Substitutions in a nanobody against a Sporomusa CAP domain protein

The target is a CAP domain-containing protein from Sporomusa: MNKDRADNGLTALKSNVQLTKLAEDYAQDMIKRGYFSHYNPEGLSPFQRMNNAGITYKTAGENLAINTSVAAAEKAFMNSSGHRANILNSTYTDVGVGVVRSPGGSVYVVQEFISK

The starting nanobody, numbered sequentially like the target, is: QVQLVESGGGLVQPGGSLRLSCAASGSISSSNLMGWYRQAPGKQRELVAHILGDGNADYADSVKGRFTISRDNAKNTVYLQMNSLKPEDTAVYYCNERKSSRSLRKPGEDDDDDSWGQGTQVTVSS

Predicted structure:
Amino acid sequence: MNKDRADNGLTALKSNVQLTKLAEDYAQDMIKRGYFSHYNPEGLSPFQRMNNAGITYKTAGENLAINTSVAAAEKAFMNSSGHRANILNSTYTDVGVGVVRSPGGSVYVVQEFISK
Amino acid sequence: QVQLVESGGGLVQPGGSLRLSCAASGSISSSNLMGWYRQAPGKQRELVAHILGDGNADYADSVKGRFTISRDNAKNTVYLQMNSLKPEDTAVYYCNERKSSRSLRKPGEDDDDDSWGQGTQVTVSS
């Protein structure tokens, strides 16, 4: 992620402990309750989940992937214009990354982005 | 944009088996996550199983060990083998195609589109 930003002339994102916990919790919830969506079964968006966690931000974004490995997920993100736009957004300052492996061996990756 | 057509549903006794098929009108490349969902009357649609292009699959706890998802990318077809069927498996089963990655940048900005089939009824009853 930050290597891709550096390759595009962008500053590195700061690893954010609150965003990382949010991302890991969401990846675990998607596995536990069997869904793959920006909206949990209660209908909460990533913005609402950040607000509920007391995370303040000016802008925010979320990337989700299921893949065989973290490397494969990052490659898929960079090959998608929407996901690439989140990774390469110059206004973002902070990121949290959650990586959880499912019992079936798939890797769920969640990236939470904010600008302060 | 891919059209999906399910088949293979029907009425079966408890303990029986069915095999569902999902034919896609276009390529279901390795970047696509293929899945089976089900919806019983009055309930929300729920994941049954999904499979990555390389064959990695995840299953709902309620079907583990009884159902098997598979895909044949050359035929653009996804299957669900359902064994040891129970009355609680009664539902409309939907095939789904989506990208294995999704993004959201702000409320109302979501360019990811899922494809859904029309559904096939599975009824497990004595």
């Amino acid at each position: 992620m930050n290597k891709d930003r550096a390759d595009n002339g962008l500053t590195a994102l700061k690893s954010n402990v609150q965003l990382t916990k949010l991302a890991e919790d969401y990846a675990q919830d998607m596995i536990k309750r069997g869904y793959f969506s920006h909206y949990n079964p209660e209908g909460l968006s990533p913005f609402q989940r950040m607000n509920n966690a007391g995370i303040t931000y000016k802008t925010a974004g979320e990337n989700l992937a299921i893949n065989t490995s973290v490397a494969a997920a990052e490659k898929a993100f960079m090959n998608s214009s929407g996901h690439r736009a989140n990774i390469l957004n110059s206004t973002y300052t902070d990121v949290g990354v959650g990586v959880v492996r499912s019992p079936g061996g798939s890797v769920y990756v969640v990236q939470e982005f904010i600008s302060k | 944009q891919v059209q999906l057509v399910e088949s293979g549903g029907g009425l079966v006794q408890p303990g029986g088996s069915l095999r569902l098929s999902c034919a896609a009108s276009g390529s279901i490349s390795s970047s696509n996550l293929m899945g089976w969902y089900r919806q019983a009357p009055g309930k929300q649609r729920e994941l049954v199983a999904h499979i990555l292009g390389d064959g990695n699959a995840d299953y709902a706890d309620s079907v583990k060990g009884r159902f098997t998802i598979s895909r044949d990318n050359a035929k653009n077809t996804v299957y669900l083998q359902m064994n040891s069927l129970k009355p609680e498996d009664t539902a409309v089963y939907y095939c789904n195609e989506r990208k294995s990655s999704r993004s959201l940048r702000k409320p109302g900005e979501d360019d990811d589109d899922d494809s859904w089939g029309q559904g096939t009824q599975v009824t497990v009853s004595s």

All structures and effects described here are computational predictions, not measurements.

The first variant changes the binder's D to E at position 58 in CDR2 and R to P at position 102 in CDR3. Its predicted affinity decreases. E58 keeps aspartate's hydrogen bonds to target S102 and S106 and also reaches target Y108, while P102 stays against target F36 and H38. Elsewhere, binder D54 loses target T68 and binder S101 loses target F77, which may outweigh the gains. The starting sequence remains the working design.

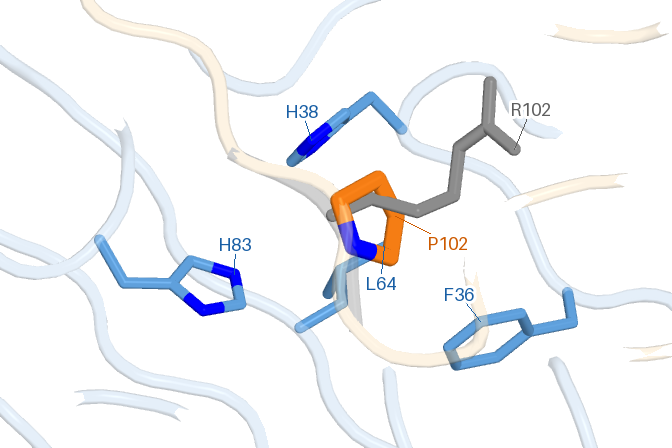
R to P at binder position 102, with the old side chain gray, the new one orange, and target F36, H38, L64 and H83 blue. The close-ups each come from a single predicted structure, whose polar contacts are dashed; a bond that most other predictions lack is treated as absent in the text.

Next come L to G at position 33 in CDR1 and R to K at position 98 in CDR3. I'd call this pair a heavy loser for predicted binding. Binder L33 only grazes target F36 and I66, and R98 hydrogen-bonds to the backbone of target F36. Glycine removes a side chain and lysine shortens the reach, but the variant cannot be placed reliably on the target, so the cause is uncertain.

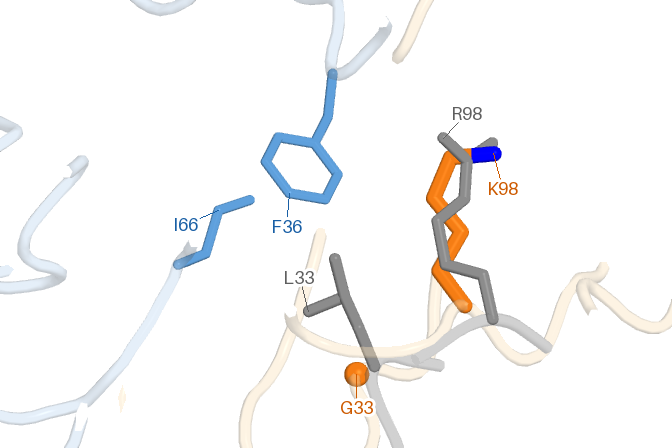
R to K at position 98 and L to G at position 33, with target F36 and I66.

S to D at position 100 with L to M at position 104, both in CDR3, is expected to leave affinity about the same. Binder position 100 bonds to target I66 backbone to backbone, which either residue can do. M104 keeps leucine's contacts with target H38, P46 and F47 and adds Y39, while binder S101 loses target F77. The working design is unchanged.

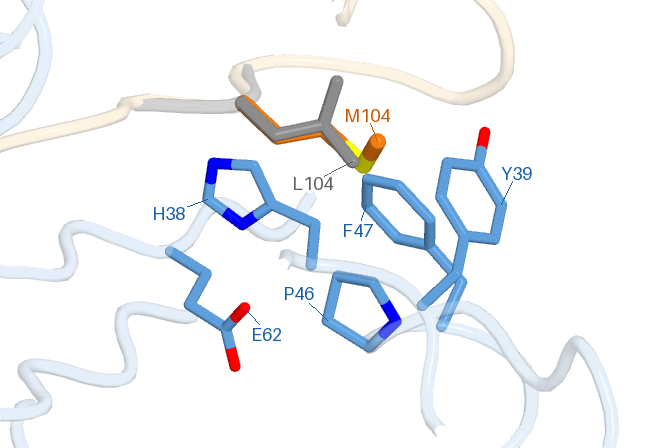
L to M at position 104, with target H38, Y39, P46, F47 and E62.

For L to N at position 33 with L to Q at position 104, the predicted effect is unfavorable. Binder N33 no longer brushes target F36. Q104 gains a hydrogen bond to target Y39 but loses its backbone bond to target N86, and binder H50 and L52 alter their contacts too. A polar amide may be a poor match for the greasy rings of target P46 and F47.

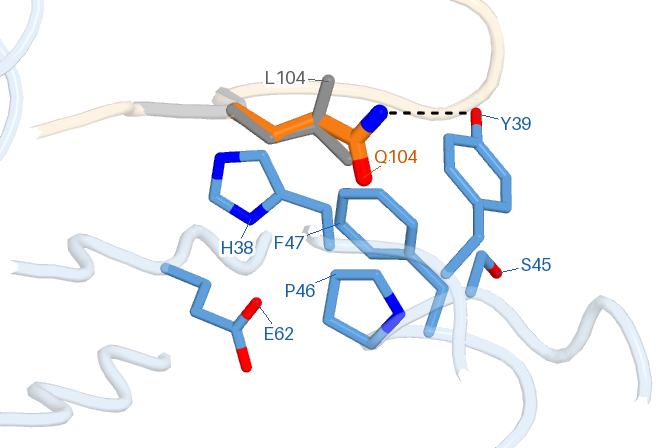
L to Q at position 104, with target H38, Y39, P46, F47 and E62.

The next variant pairs L to M at position 52 in CDR2 with R to P at position 102. Its modelled affinity falls. Binder L52 rests against target I66 and N67, whereas M52 lies against target T68 and S106. P102 keeps the backbone bonds to target L64 and H83, but this time loses its packing against target H38. Either loss could matter.

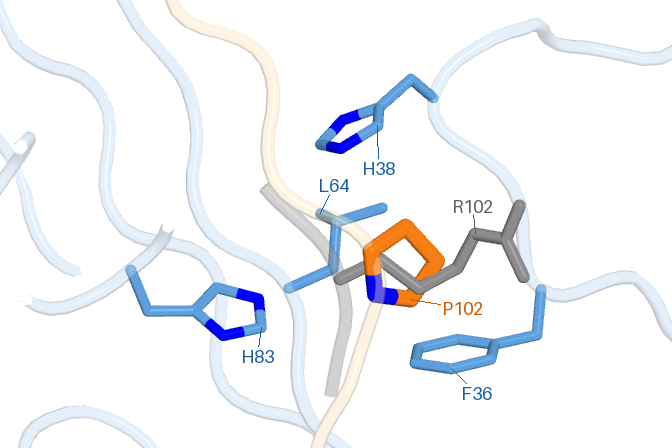
R to P at position 102, with target F36, H38, L64 and H83.

I'd call R to Y at position 98 with L to F at position 104 a big loser in the predictions. Binder Y98 touches target F36 but gives up arginine's hydrogen bond to its backbone. F104 keeps leucine's contacts and adds target Y39. The lost bond is the visible suspect, although a rigid ring at 104 could also fit poorly.

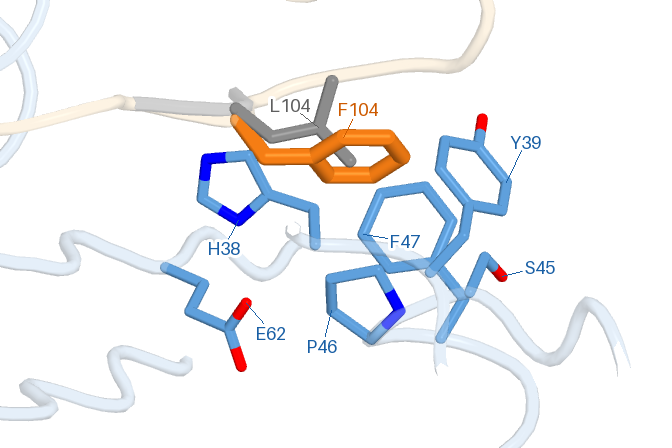
L to F at position 104, with target H38, Y39, P46, F47 and E62.

Three CDR3 substitutions, R to N at position 102, S to L at position 103 and K to L at position 106, are together expected to lower affinity. The short N102 no longer covers target F36. Binder L103 gains contact with target N86, while its neighbor L104 loses its backbone bond to that residue, perhaps through crowding. Binder position 106 hardly meets the target in either form.

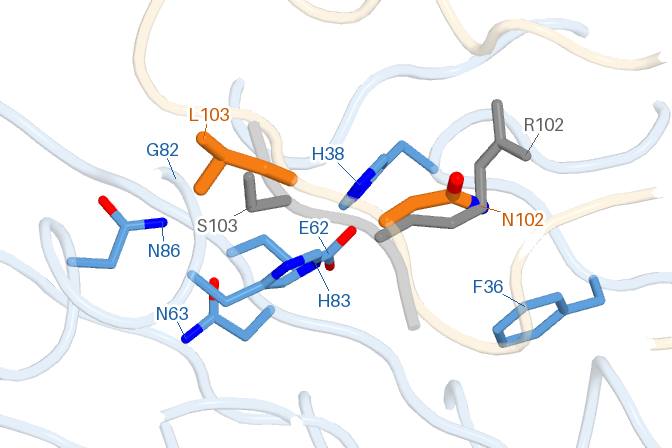
R to N at position 102 and S to L at position 103, with target F36, H38, G82, H83 and N86.

With D to S at position 58 and S to L at position 100, the computed effect is strongly unfavorable. Binder S58 still bonds to target S106 but no longer to target S102, and L100 retains the backbone bond to target I66. Binder H50, L52 and D54 lose contacts with target Y108, I66 and T68, respectively, suggesting that the CDR2 side of the interface loosens.

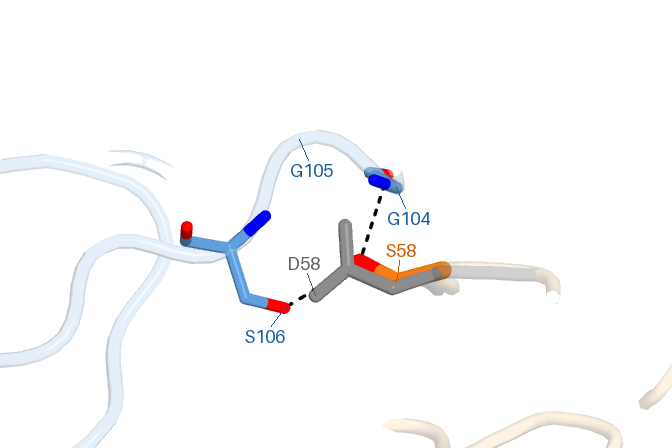
D to S at position 58, with the old binder overlaid on the new pose beside target G104, G105 and S106.

Another variant combines D to A at position 54 in CDR2, S to I at position 101 and R to Y at position 102. Its predicted affinity increases. Binder I101 adds target A76 to serine's contacts with A65, F77 and H83, plausibly filling this largely nonpolar site better. Y102 keeps arginine's backbone bonds and lays its side chain against target L64 as well as F36 and H38. A54 has only a faint contact with target T68, binder N56 engages target G105 and S106, and binder D58 loses its bond to that serine. No substitution can be credited alone, and all three enter the working design.

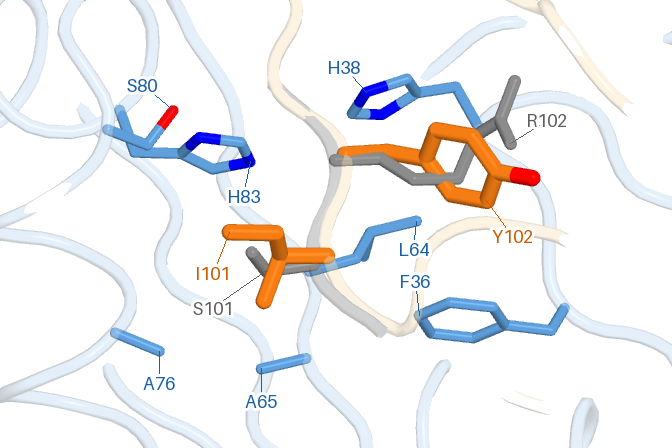
R to Y at position 102 and S to I at position 101, with target F36, H38, L64, A65, A76 and H83.

I'd call R to Q at position 98 with L to M at position 104 a predicted winner over this new working design. Binder Q98 preserves the hydrogen bond to the target F36 backbone, so that bond needs no positive charge. M104 again adds target Y39, and binder L33 settles against target F36. Methionine was earlier part of a neutral pair, so its share of the gain is unclear. Both substitutions are carried forward.

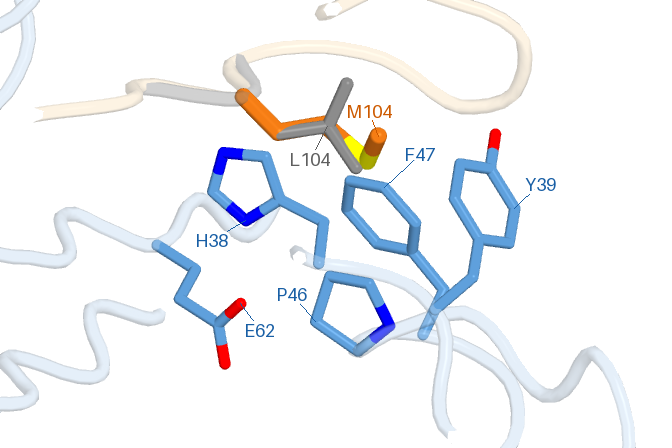
L to M at position 104, with target H38, Y39, P46, F47 and E62.

L to D at position 52, D to S at position 58 and K to S at position 99 in CDR3 are expected to lower affinity sharply. No dependable bound arrangement emerges. In the working design, binder L52 covers target I66 and N67, D58 bonds to target S102 and the G104 backbone, and K99 merely skims target F36. A charge beside the hydrophobic I66 could be costly, as could losing the carboxylate at 58.

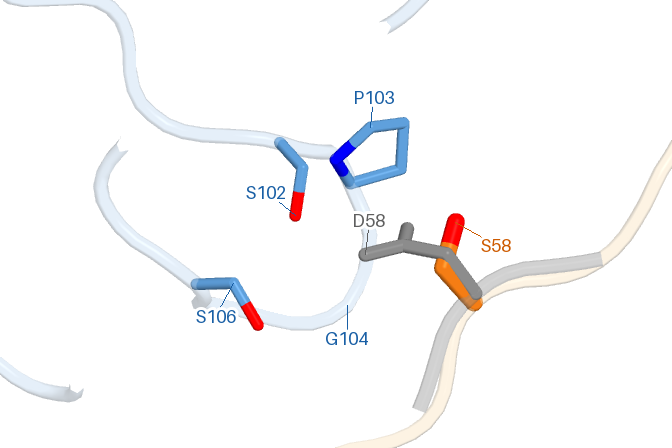
D to S at position 58, with the variant overlaid on the earlier pose beside target S102, P103, G104 and S106.

For L to K at position 33, I to F at position 101 and P to A at position 107 in CDR3, the predicted effect is very unfavorable. The binder's placement is too uncertain to read new contacts. All three original residues make nonpolar contacts: L33 with target F36 and I66, I101 with the site around target A65, and P107 with target F47. Added charge, excess bulk or a slacker loop could each be responsible.

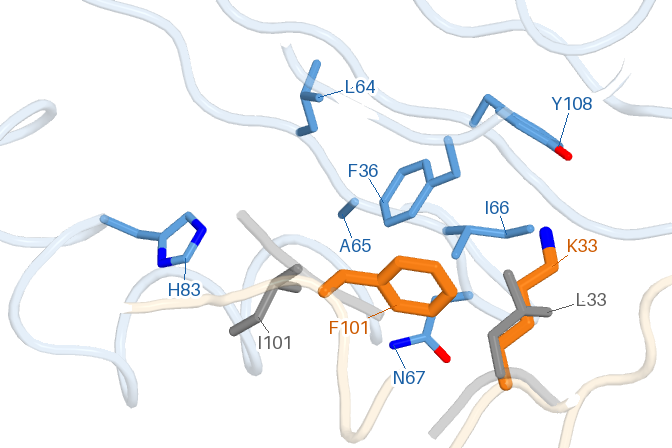
I to F at position 101 and L to K at position 33, with the variant overlaid on the earlier pose beside target F36, A65, I66 and H83.

The next variant has I to M at position 101, P to V at position 107 and G to S at position 108, all in CDR3. Its computed affinity drops steeply, and the binder shifts on the target. M101 leaves isoleucine's site and takes over Y102's contacts with target F36 and H38, while binder S100 loses its backbone bond to target I66. V107 loses target F47, and binder position 108 makes no lasting contact before or after. The loop appears to have slipped out of register.

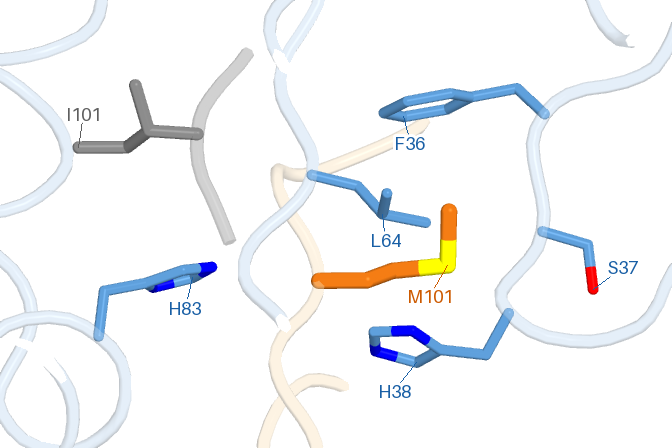
I to M at position 101, with the old binder overlaid on the new pose beside target F36, S37, H38, L64 and H83.

I'd call D to R at position 58, K to R at position 99 and S to V at position 103 a major loser for predicted binding. The variant has no trustworthy placement, leaving the reason open. Arginine reverses the charge of binder D58 and replaces a hydrogen-bond acceptor with a donor. Valine adds bulk where binder S103 sits close to target G82 and H83, while position 99 has little contact to lose.

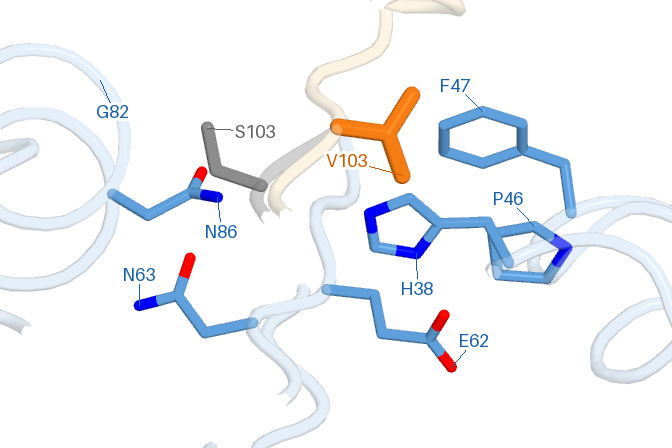
S to V at position 103, with target H38, E62, N63, G82 and N86.

N to L at position 56 in CDR2 with D to S at position 114 in CDR3 is expected to raise affinity. Binder N56 bonds to the target G105 backbone and touches target S106, whereas L56 rests against target T68, possibly restoring packing lost with D54. Binder position 114 has no steady contact in either form, so any contribution would probably be indirect. Both substitutions are kept.

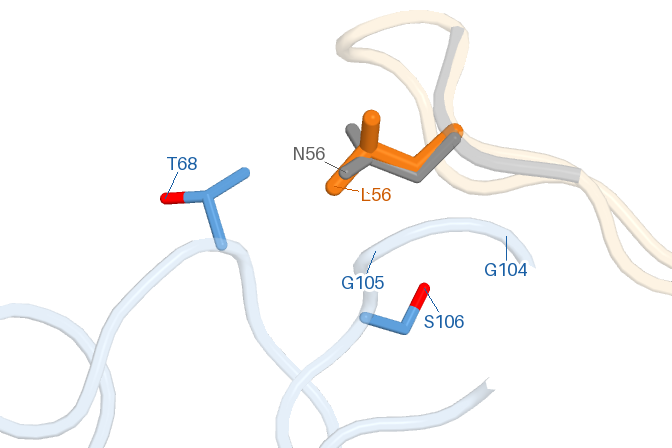
N to L at position 56, with target T68, G104, G105 and S106.

This working design is the best overall, with a confidently modelled interface and far better predicted binding than the start. It carries A54, L56, Q98, I101, Y102, M104 and S114: QVQLVESGGGLVQPGGSLRLSCAASGSISSSNLMGWYRQAPGKQRELVAHILGAGLADYADSVKGRFTISRDNAKNTVYLQMNSLKPEDTAVYYCNEQKSIYSMRKPGEDDDDSSWGQGTQVTVSS

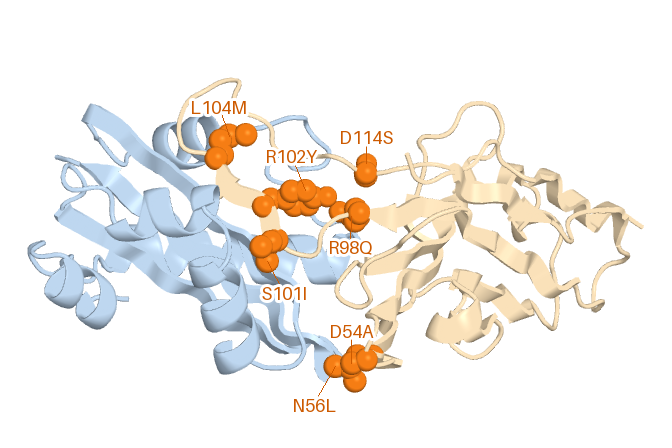
The final complex, with the target pale blue, the binder pale orange, and side chains that differ from the start as orange spheres.

The predictions favor a CDR3 whose residues 100 to 104 hold their backbone bonds to target I66, L64, E62, H38, H83 and N86. Along that stretch, they favor a branched hydrophobic residue at 101 against target A65 and A76, tyrosine at 102 over target F36, H38 and L64, a small serine at 103, and methionine or leucine at 104 against target P46 and F47. Binder position 98 does best with glutamine or arginine bonding to the target F36 backbone, and P107 supplies further contact with target F47.

Outside CDR3, the predictions favor leucines at binder positions 33, 52 and 56, covering target F36, I66 and T68, with H50 bonded to target Y108 and D58 to target S102. They argue against polar or charged replacements for L33, L52 or the residue at 104, bulk at 103, phenylalanine or methionine at 101, and replacing D58 or P107. Each of these cautions is an inference from substitutions made in combination.